Designing a nanobody against the bacterial co-chaperonin GroES

The target, GroES: MEKTNVKPLGDNVLVEPQEAKKKTEQGIYLPDDASGETPQEGKIIAIGDSKEIKVKKGQTVIFKRYGGTDIKINDKKYIILKNEDILAIVE

The starting nanobody (VHH): QLQLVESGGGLVQAGGSMRLSCAASGFTDDYEMGWHRQAPGKQRELVAKIRGGSTYYDDSVKGRFTISRDNTKNTVYLQMNSLKVEDTAVYYCAALVEEGNGLSAYWGQGTQVTVSS

Backbone model:
């Protein structure tokens, strides 16, 4: 049995970007933002050990689209971001 | 700890069907499960995955393979129909689990699927 574990270090966080786009019950389509100018949403999967990090595992955040390093784990995209690139928490 | 055990592999003729099972233990939350395969001399590739009600299939298997999950039995299935020789590979069950302060990928031992012409 193989196991791979990924933990962010320092002031980094591990984010799962929002993948799903769905029409609302009223038929409004929410397209992909291919322009790259709109901030991206994602779920915090893990956080580093810096005391400056104020977000928590499980929260949905808005972050700078170009502010991270993409990685793949089991063919699924995740982003390693610095805390400073997180713009807001979505409640 | 999380344990993944595959079963159901073997020899099958082209055009036939086979169902793989992955029994999992230690699962506590919503997590992603999937099947990957590795043919000789090739890299391991994603075949299908499931999380909650959402599924994904590689284009090479769409319409032929179906992934499903029985939450009451902690088991994920891969139904493989209309099998082709190109489907010959070791099939691995995999899980993506949030644990500790990180993300872990777990892999089973693999089960051989051989499709003969």

The site on GroES takes in its N-terminal stretch, Met1 to Pro8, and a largely hydrophobic group of strand residues: Leu14, Ile45, Ala46, Ile47, Ile73 and Tyr78. The target's Lys57, Asn74, Asp75 and Lys76 add polar and charged side chains. Residues are numbered sequentially along each chain, without an antibody numbering scheme.

Every complex described here is a computed model, and every outcome is a prediction drawn from it, with nothing measured. Each mutant is built from the best design so far, called the baseline, and compared with it. All replacements are in the nanobody.

1. What happens when A95T and L103D are made together in CDR3? Ala95 only grazes the target's Asn74, whereas Leu103 pairs its backbone with target Val6 and rests its side chain against Leu14, Ile45, Ile73 and Tyr78. Predicted affinity decreases sharply, and the mutant has no reliable placement on GroES. Putting a carboxylate into a hydrophobic patch is the likeliest cause, although the two replacements are not tested separately.

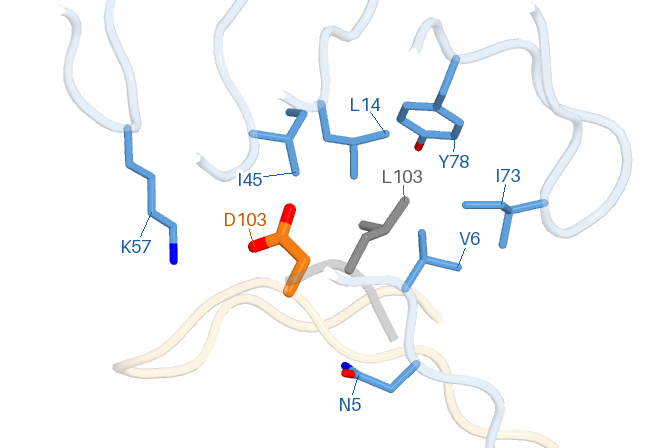
L103D is overlaid on the baseline pose, with the old side chain gray, the new one orange and target residues, including Leu14, Ile45, Ile73 and Tyr78, blue. Only one of the repeated predictions is pictured each time, with dashes for its possible hydrogen bonds; only those that persist from model to model count as bonds in the text.

2. How does the nanobody respond to E32V with Y106G? Glu32 in CDR1 forms a salt bridge with target Lys76, and Tyr106 in CDR3 lies against target Met1 and Lys3, hydrogen bonding to the latter. The pair is strongly disfavored by the calculation, which finds no dependable binding arrangement. Losing the charge pair, losing the aromatic ring, or both could be responsible.

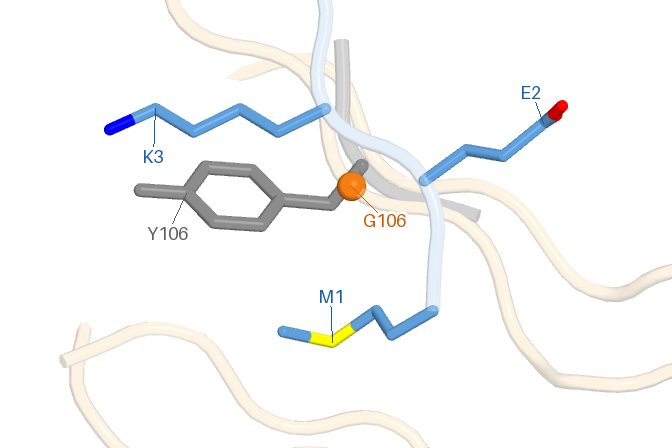
Y106G is superimposed on the baseline pose beside target Met1, Glu2 and Lys3.

3. What do L96Y and S104M do in CDR3? Leu96 touches the target's Ile73, Asn74 and Lys76, while Ser104 hydrogen bonds to its Asn5. This mutant is predicted to bind more weakly, and its position is too uncertain for new contacts to be read. Both side chains grow, so crowding is plausible at either place, and methionine also lacks serine's hydroxyl.

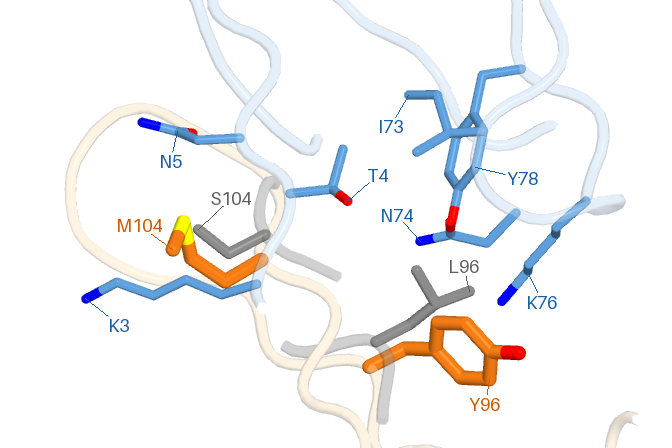
S104M and L96Y appear with target Lys3 to Asn5, Ile73, Asn74, Lys76 and Tyr78.

4. What about L96F alone? The same leucine, lying against target Ile73, Asn74 and Lys76, now gives way to a ring with no hydroxyl. The modelled interface deteriorates, and no trustworthy pose emerges. An aromatic residue here is therefore enough to hurt the prediction, perhaps because a broad, rigid ring fits the space poorly.

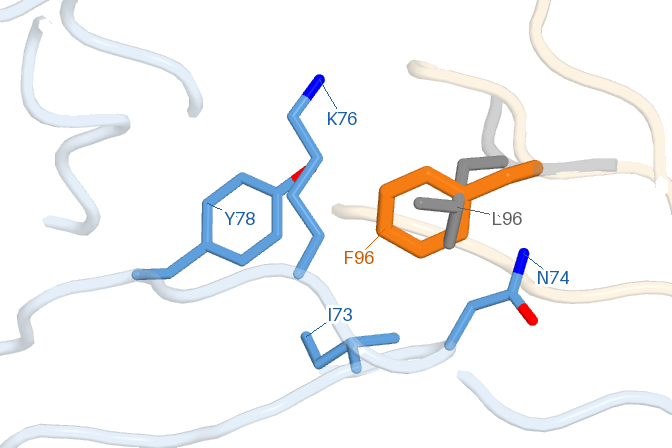
L96F is shown among target Ile73, Asn74, Lys76 and Tyr78.

5. And if the replacement is L96A? Alanine removes most of the side chain that reaches target Ile73, Asn74 and Lys76. Predicted affinity is essentially unchanged, and the starting design remains the baseline. Ala96 just brushes target Asn74, while the neighboring binder residue Ala95 gains a backbone hydrogen bond to that asparagine. Either leucine's packing contributes little, or the new bond makes up for it.

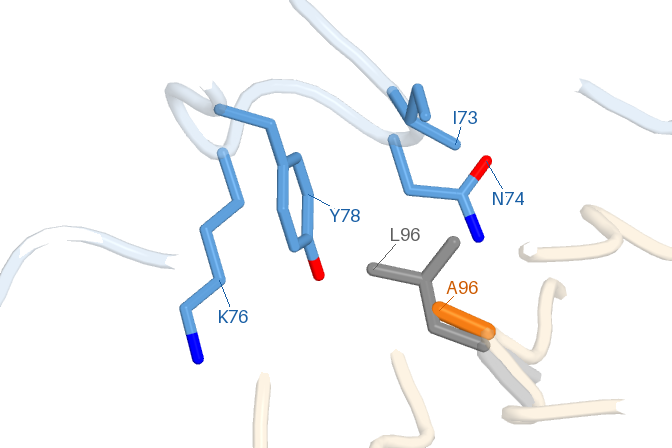
L96A is drawn next to target Ile73, Asn74, Lys76 and Tyr78.

6. What is the effect of N101Y? Asn101 in CDR3 makes only glancing contact with the target's Lys7, Pro8, Ala46 and Ile47. The replacement is disfavored by the calculation, and the complex cannot be modelled with confidence. Tyrosine may be too bulky for this part of the loop, but there are no contacts to confirm that.

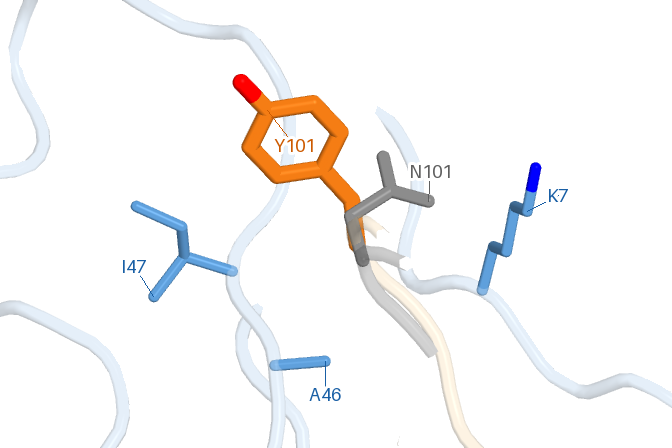
N101Y is seen with target Lys7, Ala46 and Ile47.

7. What follows from A105G? Ala105 in CDR3 is hydrogen bonded, backbone to backbone, with target Thr4. The mutant is predicted to bind much more tightly and becomes the baseline. Glycine keeps that bond, and the changes appear elsewhere. Binder Arg44, in the framework, gains a salt bridge with target Asp75, and binder Ala95 gains a backbone hydrogen bond to target Asn74. Binder Glu98 loses both a salt bridge with target Lys43 and a like-charge approach to target Glu16, while binder Lys49 comes near the similarly charged target Lys76. Removing the methyl group may let the nanobody settle differently, though these mixed changes do not fully explain so large a gain.

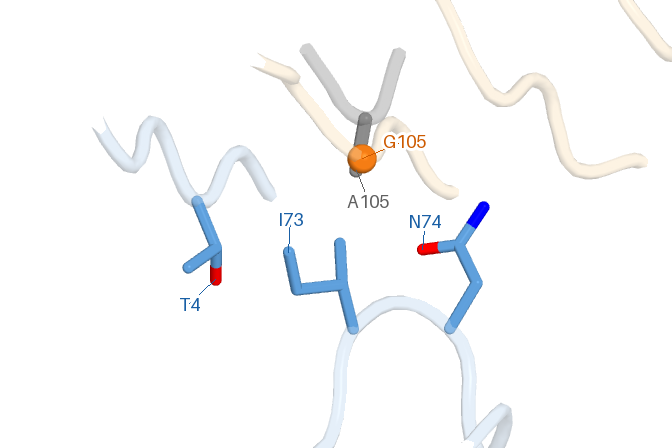
A105G is shown alongside target Thr4, Ile73 and Asn74.

8. How does G102S compare with this baseline? Gly102 in CDR3 scarcely reaches the target's Val6, Lys7 and Ala46. The modelled interface improves, so G102S is carried forward with A105G. Serine hydrogen bonds to target Asn5 and leans on target Lys7. Nearby, binder Gly100 gains a backbone hydrogen bond to target Lys57, and binder Asn101 settles against target Ile47. These additions apparently outweigh the losses at target Lys3, namely its salt bridge with binder Glu99 and its hydrogen bond with binder Tyr106.

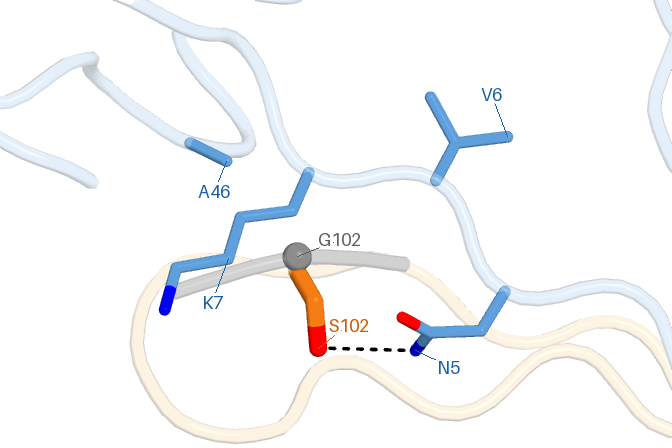
G102S appears with target Asn5, Val6, Lys7 and Ala46.

9. What does S104D change? Ser104 hydrogen bonds to target Asn5, and aspartate puts a negative charge in its place. Predicted affinity decreases. Asp104 still bonds to Asn5 and also presses against it, but binder Tyr106 loses its packing with target Met1. The larger side chain may shift this stretch of CDR3, and partly burying a charge could add to the cost.

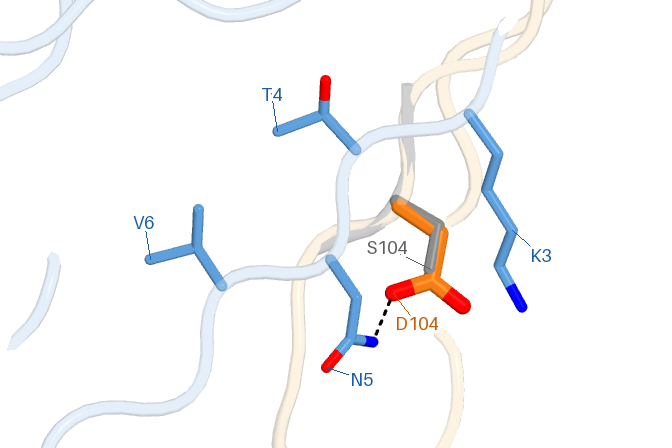
S104D is drawn beside target Lys3, Thr4, Asn5 and Val6.

10. What comes of pairing R51Y with S104L? In the baseline, Arg51 of CDR2 sits near another positive charge, target Lys43, and Ser104 has its hydrogen bond to target Asn5. The mutant is predicted to bind more weakly. Tyr51 finds no lasting contact, Leu104 touches Asn5 without bonding to it, and binder Ser102 no longer rests on target Lys7. Any relief from charge repulsion seems too small to cover the losses, though neither replacement can be blamed alone.

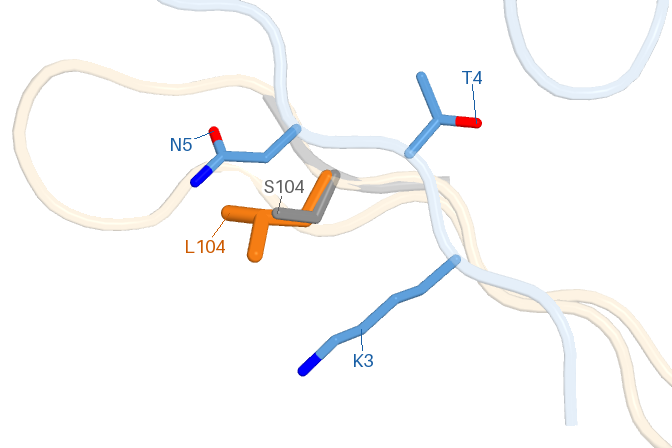
S104L is shown with target Lys3, Thr4 and Asn5.

11. How do Y31D and E98D fare together? Tyr31 in CDR1 has no consistent contact with GroES, and Glu98 in CDR3 now lies against target Ile45 and Lys57. Predicted affinity increases, and both replacements join the baseline. Asp98 forms a salt bridge with target Lys57, Asp31 still has no regular partner, and binder Asn101 loses its packing against target Ile47. The shorter acid at 98 may place its charge better for the lysine, but a contribution from position 31 cannot be excluded.

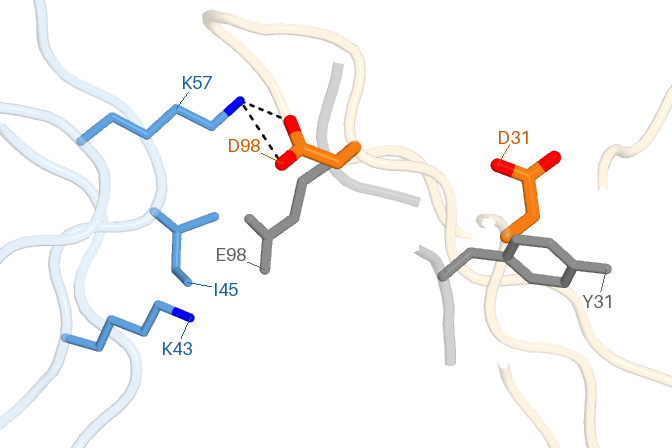
E98D and Y31D are pictured with target Lys43, Ile45 and Lys57.

12. What if N101E is combined with S104V? Asn101 skims the target's Lys7, Pro8, Ala46 and Ile47, while Ser104 bonds to its Asn5. The combination is disfavored by the calculation. Glu101 does pack against target Lys7 and form a salt bridge with it, and Val104 touches target Lys3 and Asn5, but the serine's hydrogen bond is gone. That loss may contribute, yet Asp104 keeps a bond and also falls short, so serine's small size probably counts too. The separate effect of Glu101 is unknown.

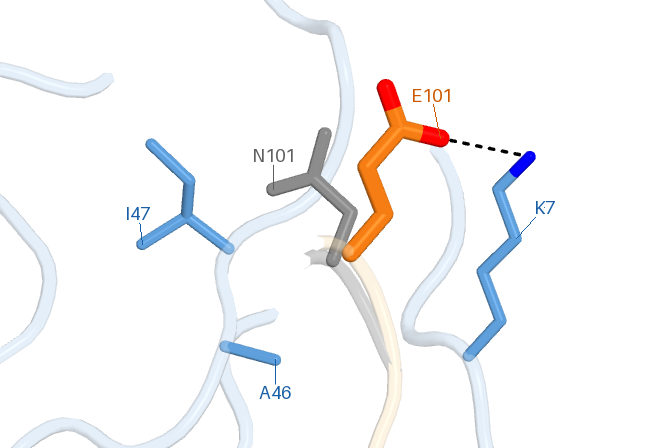
N101E is seen beside target Lys7, Ala46 and Ile47.

13. Where does L96H lead? In the present baseline, Leu96 rests only on target Asn74. The modelled interface deteriorates greatly. Yet histidine hydrogen bonds to the backbone of target Ile73 and contacts Ile73, Asn74, Lys76 and Tyr78. Binder Glu32, Asn101 and Ser104 also gain packing, against target Lys76, Ile47 and Lys3 respectively. These contacts do not explain the result. Together with the phenylalanine and tyrosine mutants, it suggests that rings suit this position poorly, and burying a polar one may cost extra.

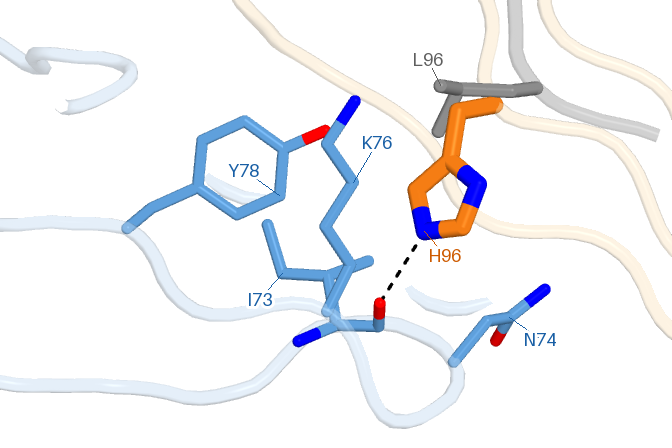
L96H appears among target Ile73, Asn74, Lys76 and Tyr78.

14. What is the result of S102T? Ser102 hydrogen bonds to target Asn5 and touches target Lys7, and threonine keeps the hydroxyl while adding a methyl group. Predicted affinity decreases steeply. Thr102 lies against target Asn5, Val6 and Lys7, but makes no hydrogen bond. Branching may turn the hydroxyl away from its partner or strain the loop.

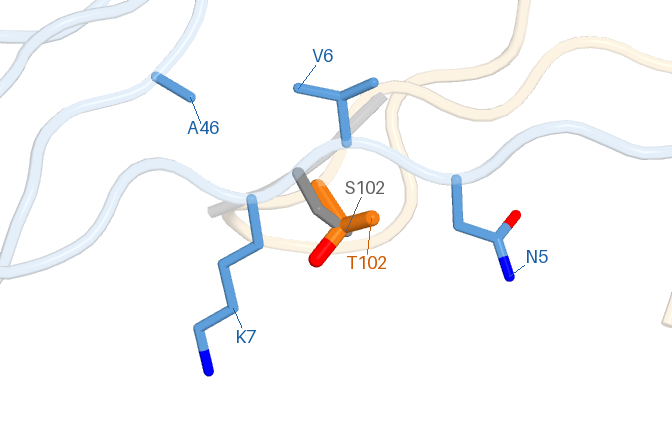
S102T is drawn with target Asn5, Val6, Lys7 and Ala46.

15. How does a mutant with N101I and Y106K behave? Asn101 lightly touches target Lys7, Pro8, Ala46 and Ile47. Tyr106 lies along target Met1 and Lys3, and in this baseline again hydrogen bonds to that lysine. The mutant is predicted to bind far more weakly, with no convincing placement on GroES. A lysine at 106 removes the ring and could repel target Lys3. That reading agrees with the earlier Y106G mutant, but both carry a second replacement that may share the blame.

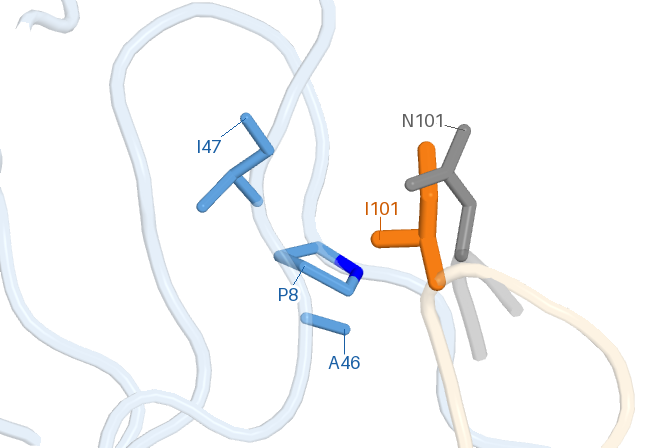
N101I is overlaid on the baseline pose near target Pro8, Ala46 and Ile47.

16. What happens with L103W? Leu103 occupies the patch formed by target Leu14, Ile45, Ile73 and Tyr78, with its backbone bonded to target Val6. Tryptophan is heavily disfavored by the calculation. It keeps the backbone bond and adds a hydrogen bond to target Tyr78, but loses contact with Ile73. Binder Glu32 also comes near the like-charged target Glu16, and binder Asn101 packs against target Lys7. The indole is probably too large to sit as leucine does.

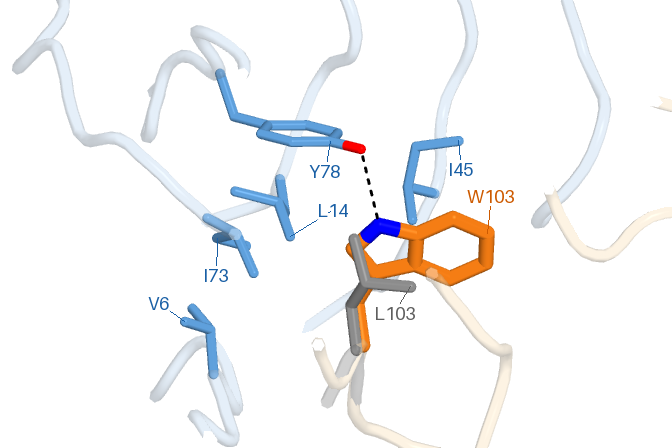
L103W is shown with target Val6, Leu14, Ile45, Ile73 and Tyr78.

17. And what of L103F? This exchanges the same leucine, on target Leu14, Ile45, Ile73 and Tyr78, for a purely nonpolar ring. Predicted affinity decreases by a wide margin. Phenylalanine touches the same residues and keeps the backbone bond to target Val6, so the contacts offer no explanation. The patch may match a branched aliphatic shape better than a flat ring.

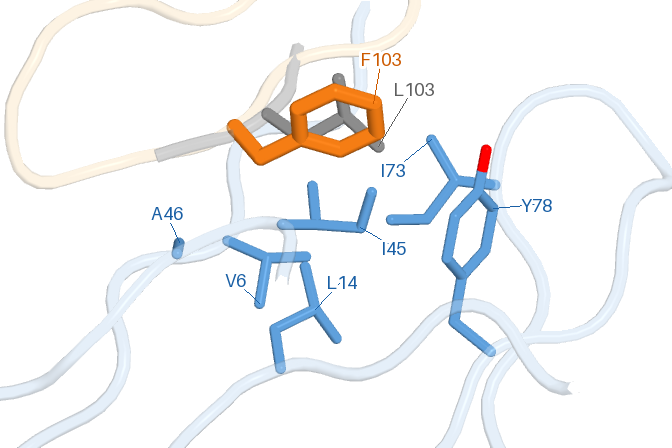
L103F is pictured with target Val6, Leu14, Ile45, Ala46, Ile73 and Tyr78.

The best design overall carries Y31D, E98D, G102S and A105G. It is predicted to bind much more tightly than the starting nanobody, and its interface is modelled with confidence.

Its sequence is: QLQLVESGGGLVQAGGSMRLSCAASGFTDDDEMGWHRQAPGKQRELVAKIRGGSTYYDDSVKGRFTISRDNTKNTVYLQMNSLKVEDTAVYYCAALVDEGNSLSGYWGQGTQVTVSS

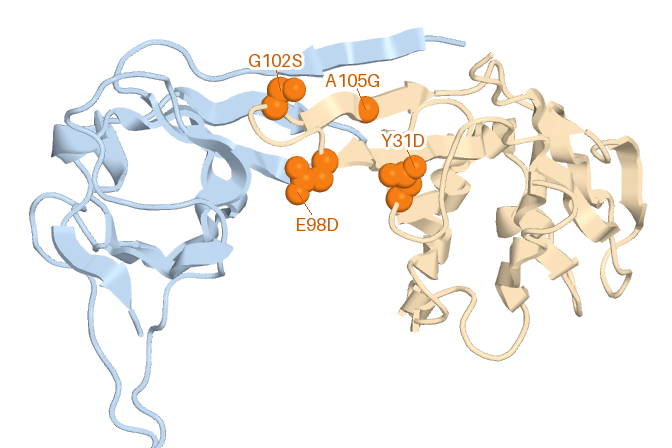
The whole final complex shows GroES in pale blue and the nanobody in pale orange, with side chains that differ from the start as orange spheres.

What, then, does GroES want from a binder? The predictions favor a CDR3 that runs along the target's N-terminal strand, with the backbones of binder Leu103, Gly105 and the adjoining framework residue Trp107 bonded to target Val6, Thr4 and Glu2. Within that stretch, they favor leucine at 103 for the hydrophobic patch, glycine over alanine at 105, and small serines at 102 and 104 to hydrogen bond with target Asn5.

Binder Tyr106, against target Met1 and Lys3, and binder Asp98, paired with target Lys57, also appear worth keeping, though the evidence for each comes from double mutants. The framework completes the modelled interface, with binder His36 and Arg44 engaging target Asp75. Binder position 96 accepts leucine or, in the starting design, alanine.

The predictions argue against rings at binder positions 96 and 103, tyrosine at 101, threonine at 102 and aspartate at 104, and probably against a charge at 103 or other larger residues at 104. Several disfavored mutants gain contacts, so on this surface the predictions seem to favor side chains of the proper size and shape over those that simply touch more of the target.